# Side-chain recognition at the surface of a HigA antitoxin

The target was an addiction module antidote protein of the HigA family from Pseudomonadota, or possibly one domain of it. The binder was a 65-residue helical miniprotein.

Target sequence: MVKTHGNEFRPDYAVAPGEVLGEELEVRGMTQQELAKRTGLSPNYIVSVVQAKSSITPETALKFERTLGMPADYWLNLESEYQQALPWDYE

Starting binder sequence: MEERIKEIYKELRELKQEYADIILTIYIFFKKKGDKEGRKKAAKEAYKYFREKEEELEKELEELQ

This is the structural model for those sequences.
């Protein structure tokens, strides 16, 4: 993987919450459509989260906790870390 | 007793947090290796392990209630 200026450094080591969500659905044998139904979220929104095109909001994180059992703070921390990892300017 | 019930809920919450942390660790580790099959296998094993532990506690909780 590419990491920094060298050909071995990559900023794509940042893990979007949607990547973890996709893994979780696969492990459970749950489709994105089934997750949408159980959470009350639209299927298009679920797809956008899995593809890292939409952020996880506190409301969404709570719905994921109720449906998947993984704490809402877990999802929100992943989102926060992902957003901070995208820019490299300063912390 | 009521204190055991509270302890079981705490243990379940801790198991869910540990599971979430392990799944992230597996994803990052195997993504860096480019080992998709290893990732899927490890993730399934982690899920099975934590579900077994949760089910034991859930059964105890049901018997206390």
């Amino acid at each position: 993987m590419v990491k920094t200026h060298g050909n071995e450094f990559r900023p794509d080591y940042a893990v979007a919450p949607g990547e973890v969500l996709g893994e979780e659905l696969e492990v459970r044998g749950m489709t994105q459509q089934e997750l949408a139904k159980r959470t009350g979220l639209s299927p298009n929104y679920i797809v956008s989260v899995v593809q890292a095109k939409s952020s996880i909001t506190p409301e969404t994180a709570l719905k994921f906790e109720r449906t998947l059992g993984m704490p809402a703070d877990y999802w929100l921390n992943l989102e926060s870390e992902y957003q901070q990892a995208l820019p490299w300017d300063y912390e | 007793m009521e204190e055991r019930i509270k302890e079981i809920y705490k243990e379940l919450r801790e198991l869910k947090q540990e599971y979430a942390d392990i799944i992230l660790t597996i994803y990052i580790f195997f993504k860096k290796k480019g080992d998709k099959e290893g990732r899927k296998k490890a993730a399934k094993e982690a899920y099975k392990y934590f579900r077994e532990k949760e089910e034991e506690l859930e059964k105890e909780l049901e018997e206390l209630q």

The target's site comprised an acidic helical face (Glu19, Glu23, Glu24, Glu26), nonpolar side chains including Val15, Tyr74 and Leu78, and a loop running from Gly69 to Pro71. Everything said here about structure and binding was derived from computed predictions, without experimental measurement. Each mutant carried substitutions in the binder and was compared with the parent sequence, meaning the best design up to that point.

## 1. Q17W+L24M

In the binder's first helix, Gln17 grazed the target's Pro71, and Leu24 rested against its Val15 and Leu78. Predicted binding was reduced. Trp17 spread across the target's Pro71, Asp73 and Tyr74, while Met24 kept leucine's partners. Additional contact was evidently not enough; the bulky indole or the more flexible methionine may have fitted less well.

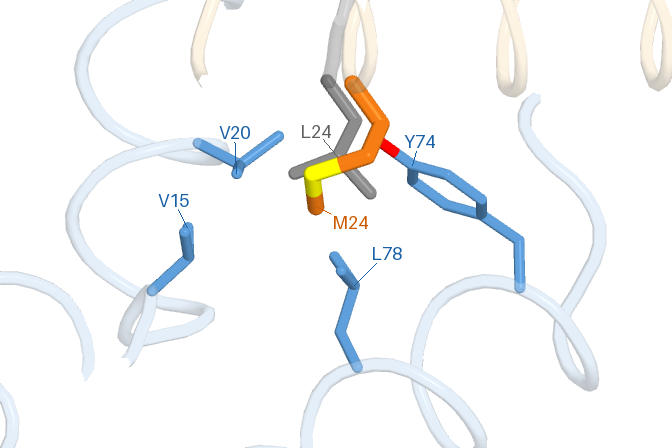
L24M is shown with the target's Val15, Val20, Tyr74 and Leu78, with the old side chain gray, the new one orange and target residues blue. Dashes in these pictures mark polar contacts in a single prediction; the description keeps to bonds found in a majority of the models.

## 2. K31P+K40D

Lys31, in the first helix, formed a salt bridge with the target's Glu19, and Lys40, in the second, with its Glu26. The pair of substitutions was predicted to be severely damaging, and the mutant could not be placed reliably on the target. Proline may have disrupted its helix, and aspartate would have brought negative charge to an acidic surface.

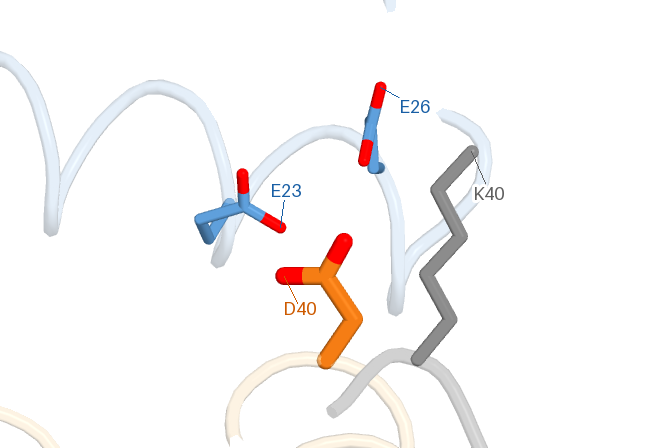
K40D is shown with the target's Glu23 and Glu26.

## 3. K16L+A20R

Lys16 lay against the target's Gly69, while Ala20 touched its Tyr74 and hydrogen-bonded to that residue through the backbone. Computed binding went down sharply. No dependable binding arrangement emerged, but so close a backbone approach probably left little room for arginine.

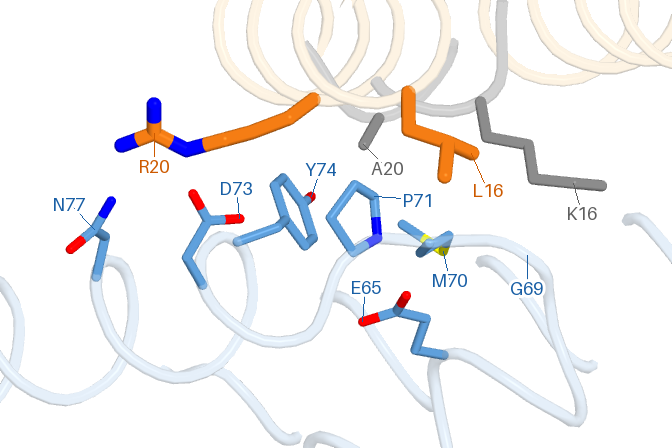
A20R+K16L is shown near the target's Gly69, Met70, Pro71 and Tyr74.

## 4. D21N+Y27I

Both positions lay in the first helix: Asp21 brushed the target's Tyr74, and Tyr27 contacted its Val15 and hydrogen-bonded to its Glu19. Predicted binding was improved, and this mutant became the parent sequence.

Asn21 remained peripheral. Ile27 gave up the hydrogen bond but touched the target's Val15, Glu19, Val20 and Glu23, and the binder's Arg39 gained a salt bridge to Glu19. Broader packing, or removal of a negative charge facing an acidic target, could have been responsible.

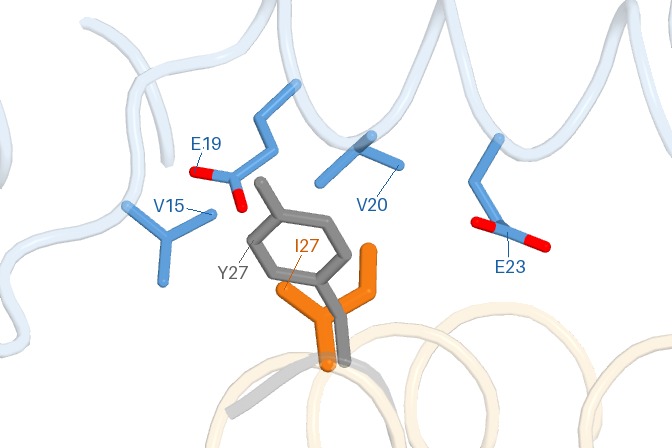
Y27I is shown with the target's Val15, Glu19, Val20 and Glu23.

## 5. Q17E+K44R

Gln17 and the second helix's Lys44 only skimmed the target, at Pro71 and Val27 respectively. Predicted binding was essentially unchanged, so the parent sequence stayed. Both replacements remained marginal, which probably explained their tolerance. Elsewhere, the binder's Arg13 gained a salt bridge to the target's Glu65, without evident benefit.

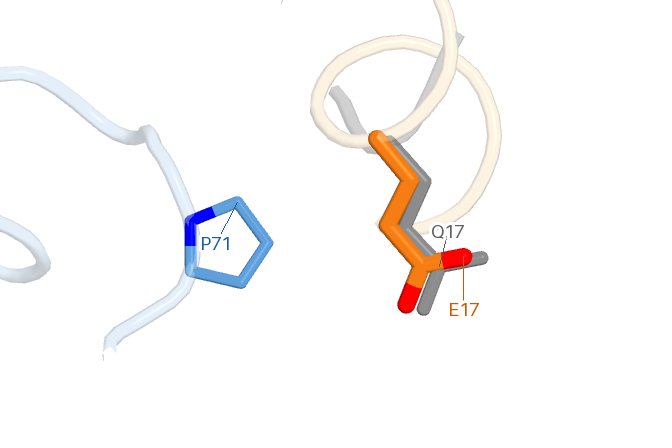
Q17E is shown with the target's Pro71.

## 6. K16R+Q17M

Lys16 and Gln17 faced the target's loop, the former resting on Gly69 and the latter just reaching Pro71. The combination was expected to enhance affinity and was carried forward. Arg16 preserved the Gly69 contact, while Met17 settled against the target's Pro71 and Tyr74. A slender nonpolar chain plausibly suited these rings, although its effect was not separated from that of arginine.

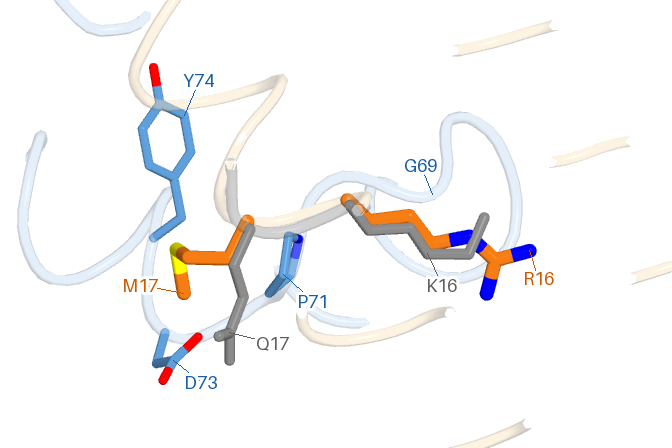
Q17M+K16R is shown with the target's Gly69, Pro71, Asp73 and Tyr74.

## 7. K32R+A43L

Lys32 leaned on the target's Tyr13, and Ala43, in the second helix, on its Glu23. The mutant ranked level with the parent sequence and was not kept. Arg32 largely withdrew from Tyr13, Leu43 retained alanine's partner, and the binder's Ile23 met the target's Glu24. These modest changes may have offset one another.

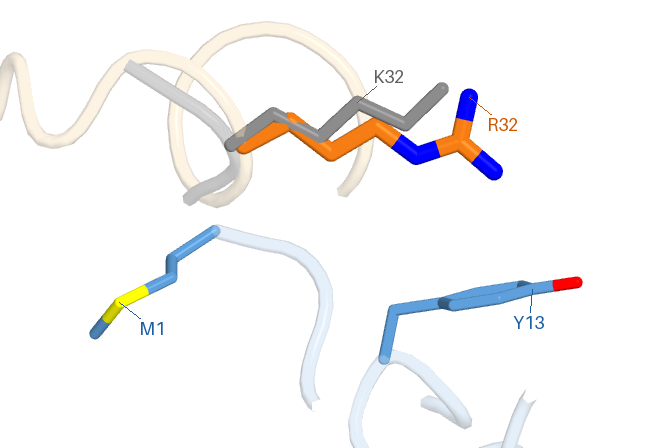
K32R is shown with the target's Met1 and Tyr13.

## 8. Y19R+A20Y

Tyr19 hydrogen-bonded to the target's Glu24 and lay against its Met70; Ala20 nestled against its Met70 and Tyr74. Predicted binding was greatly reduced.

Arg19 formed a salt bridge with Glu24, but lost Met70 and approached the target's like-charged Arg28. Tyr20 kept the backbone hydrogen bond and extended to the target's Gly69 and Pro71, while the binder's Ile27 lost touch with the target's Glu23. Repulsion and crowding probably outweighed the gains, which included a salt bridge from the binder's Lys32 to the target's Asp12.

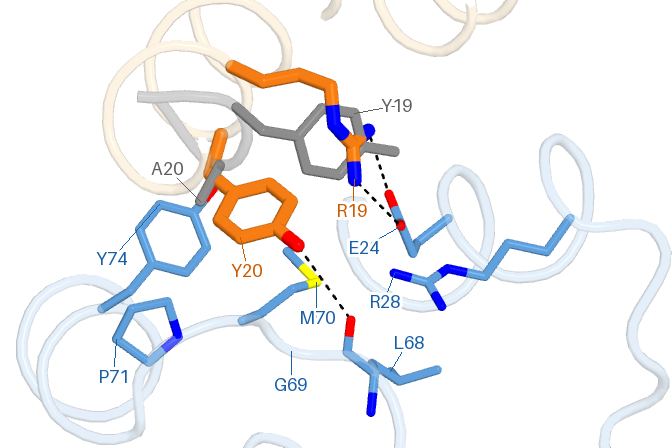
A20Y+Y19R is shown near the target's Glu24, Arg28, Met70 and Tyr74.

## 9. I27V+Y47F

Ile27 spanned the target's Val15, Glu19, Val20 and Glu23, while Tyr47, in the second helix, covered its Val27 and Arg28. Computed binding held steady, and the parent sequence was retained. Phe47 kept the same partners, suggesting that the hydroxyl was dispensable. Val27 of the binder touched only Glu23, and its Arg39 lost the bridge to Glu19; the contacts did not explain why these losses were tolerated.

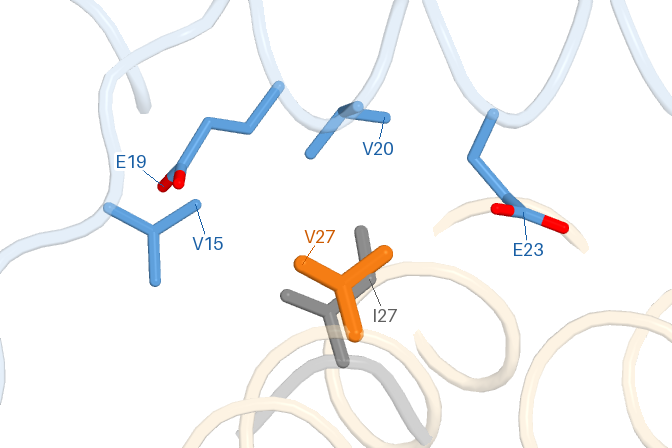
I27V is shown with the target's Val15, Glu19, Val20 and Glu23.

## 10. R13E+K31R

Arg13, in the first helix, was by now paired with the target's Asp73, and Lys31 with its Glu19. The substitutions were predicted to be tolerated, but were not adopted. Glu13 found no lasting partner, and the binder's Lys32 left the target's Tyr13. Arg31 kept the salt bridge and added hydrogen bonds to the target backbone at Asp12 and Ala14, perhaps compensating.

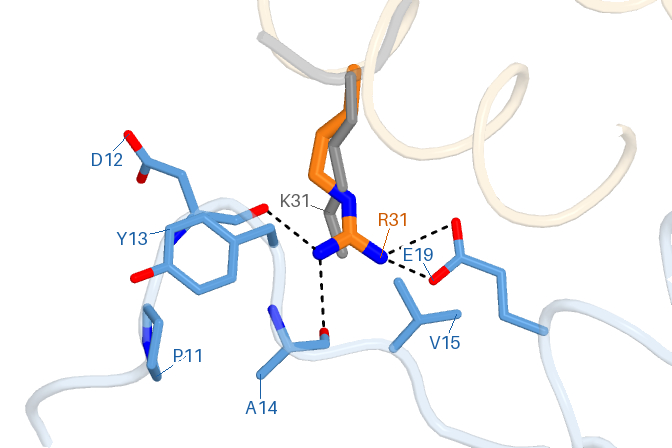
K31R is shown near the target's Asp12, Tyr13, Ala14 and Glu19.

## 11. R13M+A20L

Arg13 formed its salt bridge with the target's Asp73, and Ala20 sat against its Met70 and Tyr74. This mutant ranked far lower. Met13 touched the target's Pro71 instead, and Leu20 kept alanine's contacts, but the binder's Tyr19 and Ile27 lost the target's Met70 and Glu23, respectively. Since the preceding mutant had tolerated losing Arg13, the likelier cause was leucine wedging the helix away.

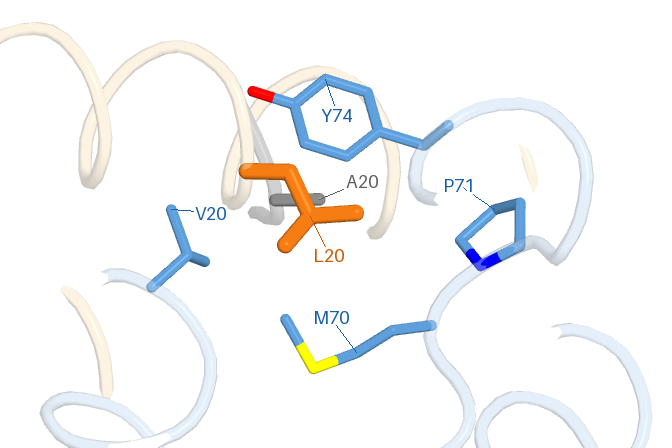
A20L is shown with the target's Val20, Met70, Pro71 and Tyr74.

## 12. L24F+I27Q

Leu24 and Ile27 flanked the target's Val15, with the former also reaching its Leu78 and the latter its Glu19, Val20 and Glu23. The changes were expected to reduce affinity. Phe24 added the target's Tyr74, whereas Gln27 kept only Val15, and the binder's Arg39 lost its bridge to Glu19. Valine had shed similar contacts without penalty, so the bulk of phenylalanine or the polarity of glutamine may have mattered more.

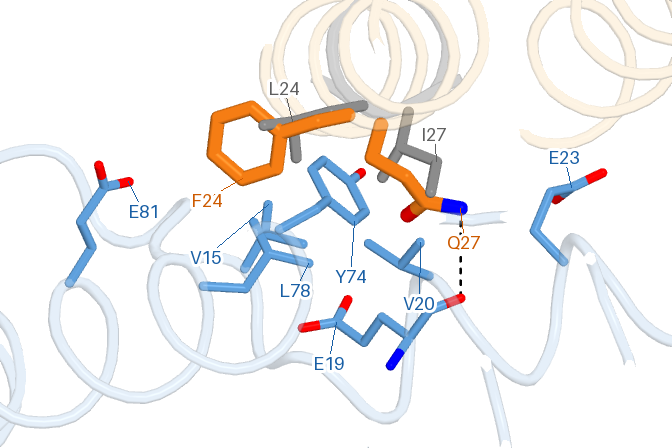
I27Q+L24F is shown near the target's Val15, Glu19, Tyr74 and Leu78.

## 13. K31R+K40R

Lys31 and Lys40 were paired with the target's Glu19 and Glu26. Predicted binding was about the same, leaving the parent sequence in place. Both arginines preserved those bridges, and Arg40 added the target's Glu23. Arg31 again bonded to the target backbone but neared its positive Arg10, and the binder's Ile27 and Lys32 lost some packing. Gains and losses seemed to balance.

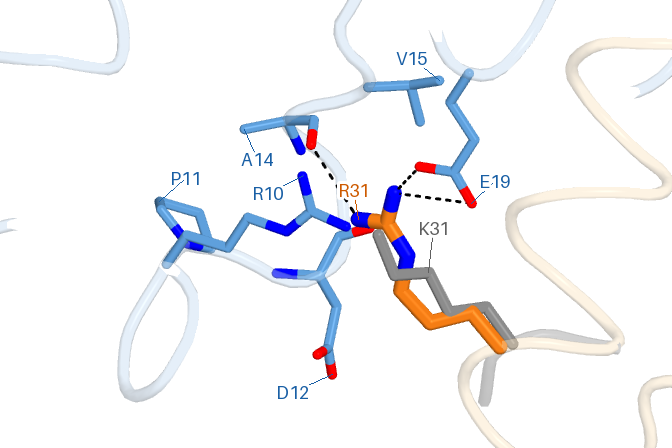
K31R is shown near the target's Arg10, Asp12, Ala14 and Glu19.

## 14. N21I+I27K

Asn21 lightly contacted the target's Tyr74, while Ile27 lay across its Val15, Glu19, Val20 and Glu23. The mutant ranked neither higher nor lower and was set aside. Ile21 stayed peripheral. Lys27 reproduced isoleucine's contacts and formed salt bridges with both glutamates, while the binder's Arg39 switched from the target's Glu19 to its Glu26. The new charge may simply have competed for partners already engaged.

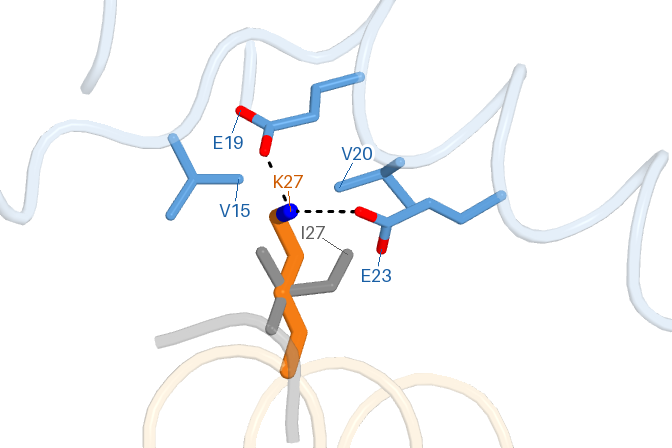
I27K is shown with the target's Val15, Glu19, Val20 and Glu23.

## 15. A20G+R39K

Ala20 touched the target's Met70 and Tyr74, and Arg39, in the second helix, bridged its Glu19 and Glu23. Computed binding went up, making this the new parent sequence. Gly20 retained only the backbone hydrogen bond to Tyr74, and Lys39 only the interaction with Glu23. The diminished contacts did not explain the gain. Glycine may have eased a tight approach, consistent with the poor showing of every mutant enlarged here, but it was not tested alone.

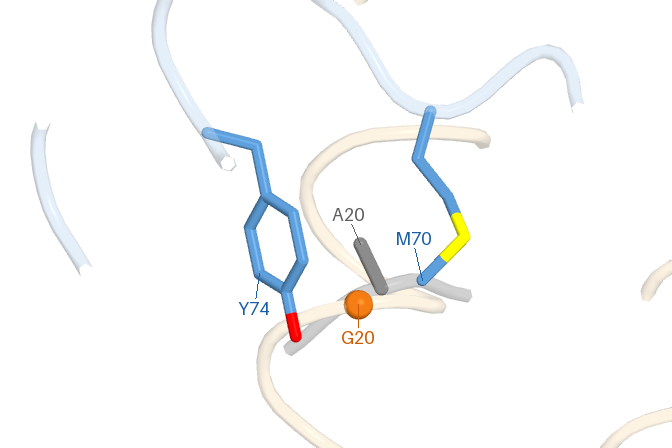
A20G is shown with the target's Met70 and Tyr74.

## 16. R13Y+E62A

Arg13 paired with the target's Asp73, whereas Glu62, late in the second helix, had no persistent partner. Predicted binding was unchanged, and neither substitution was kept. The binder's Tyr13 hydrogen-bonded to Asp73 and rested on the target's Pro71, apparently an even exchange. Ala62 likewise made no steady contact.

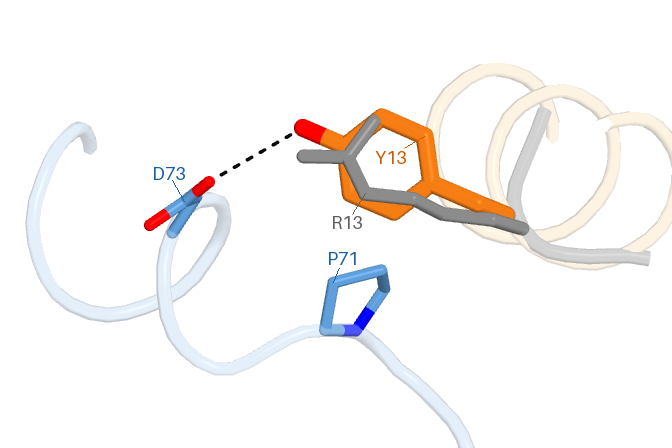
R13Y is shown with the target's Pro71 and Asp73.

## What the target favored

The best design was mutant 15, carrying K16R+Q17M+A20G+D21N+Y27I+R39K. It ranked far higher than the starting binder, and its interface was predicted with confidence.

Final binder sequence: MEERIKEIYKELRELRMEYGNIILTIIIFFKKKGDKEGKKKAAKEAYKYFREKEEELEKELEELQ

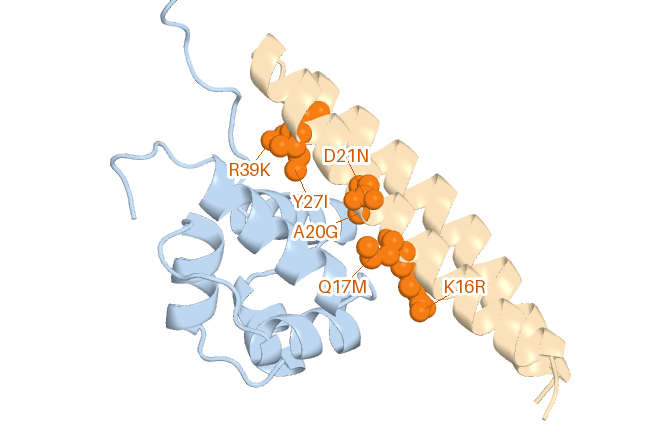
The final complex is shown with the target pale blue, the binder pale orange and side chains differing from the start as orange spheres.

Because substitutions came in pairs, individual preferences remained inferences. The predictions favored a closely seated first helix, with a tiny residue at binder position 20 allowing a backbone hydrogen bond to the target's Tyr74. Around it, the binder's Arg16 and Met17 covered the target's loop, and its Tyr19 engaged the target's Glu24 and Met70. Aliphatic residues at binder positions 24, 27 and 28 surrounded the target's Val15, with leucine preferred at 24 and valine or lysine also tolerated at 27.

The acidic face favored lysine or arginine at binder positions 31, 39 and 40, opposite the target's Glu19, Glu23 and Glu26. An aromatic ring at binder position 47 suited the target's Val27 and Arg28, while binder positions 13 and 21 appeared permissive.

Above all, the predictions argued against bulk at binder position 20. They also cautioned against proline within the first helix, negative charge opposite the target's glutamates, and positive charge at binder position 19 beside the target's Arg28. Extra contacts and salt bridges were no guarantee of better predicted binding.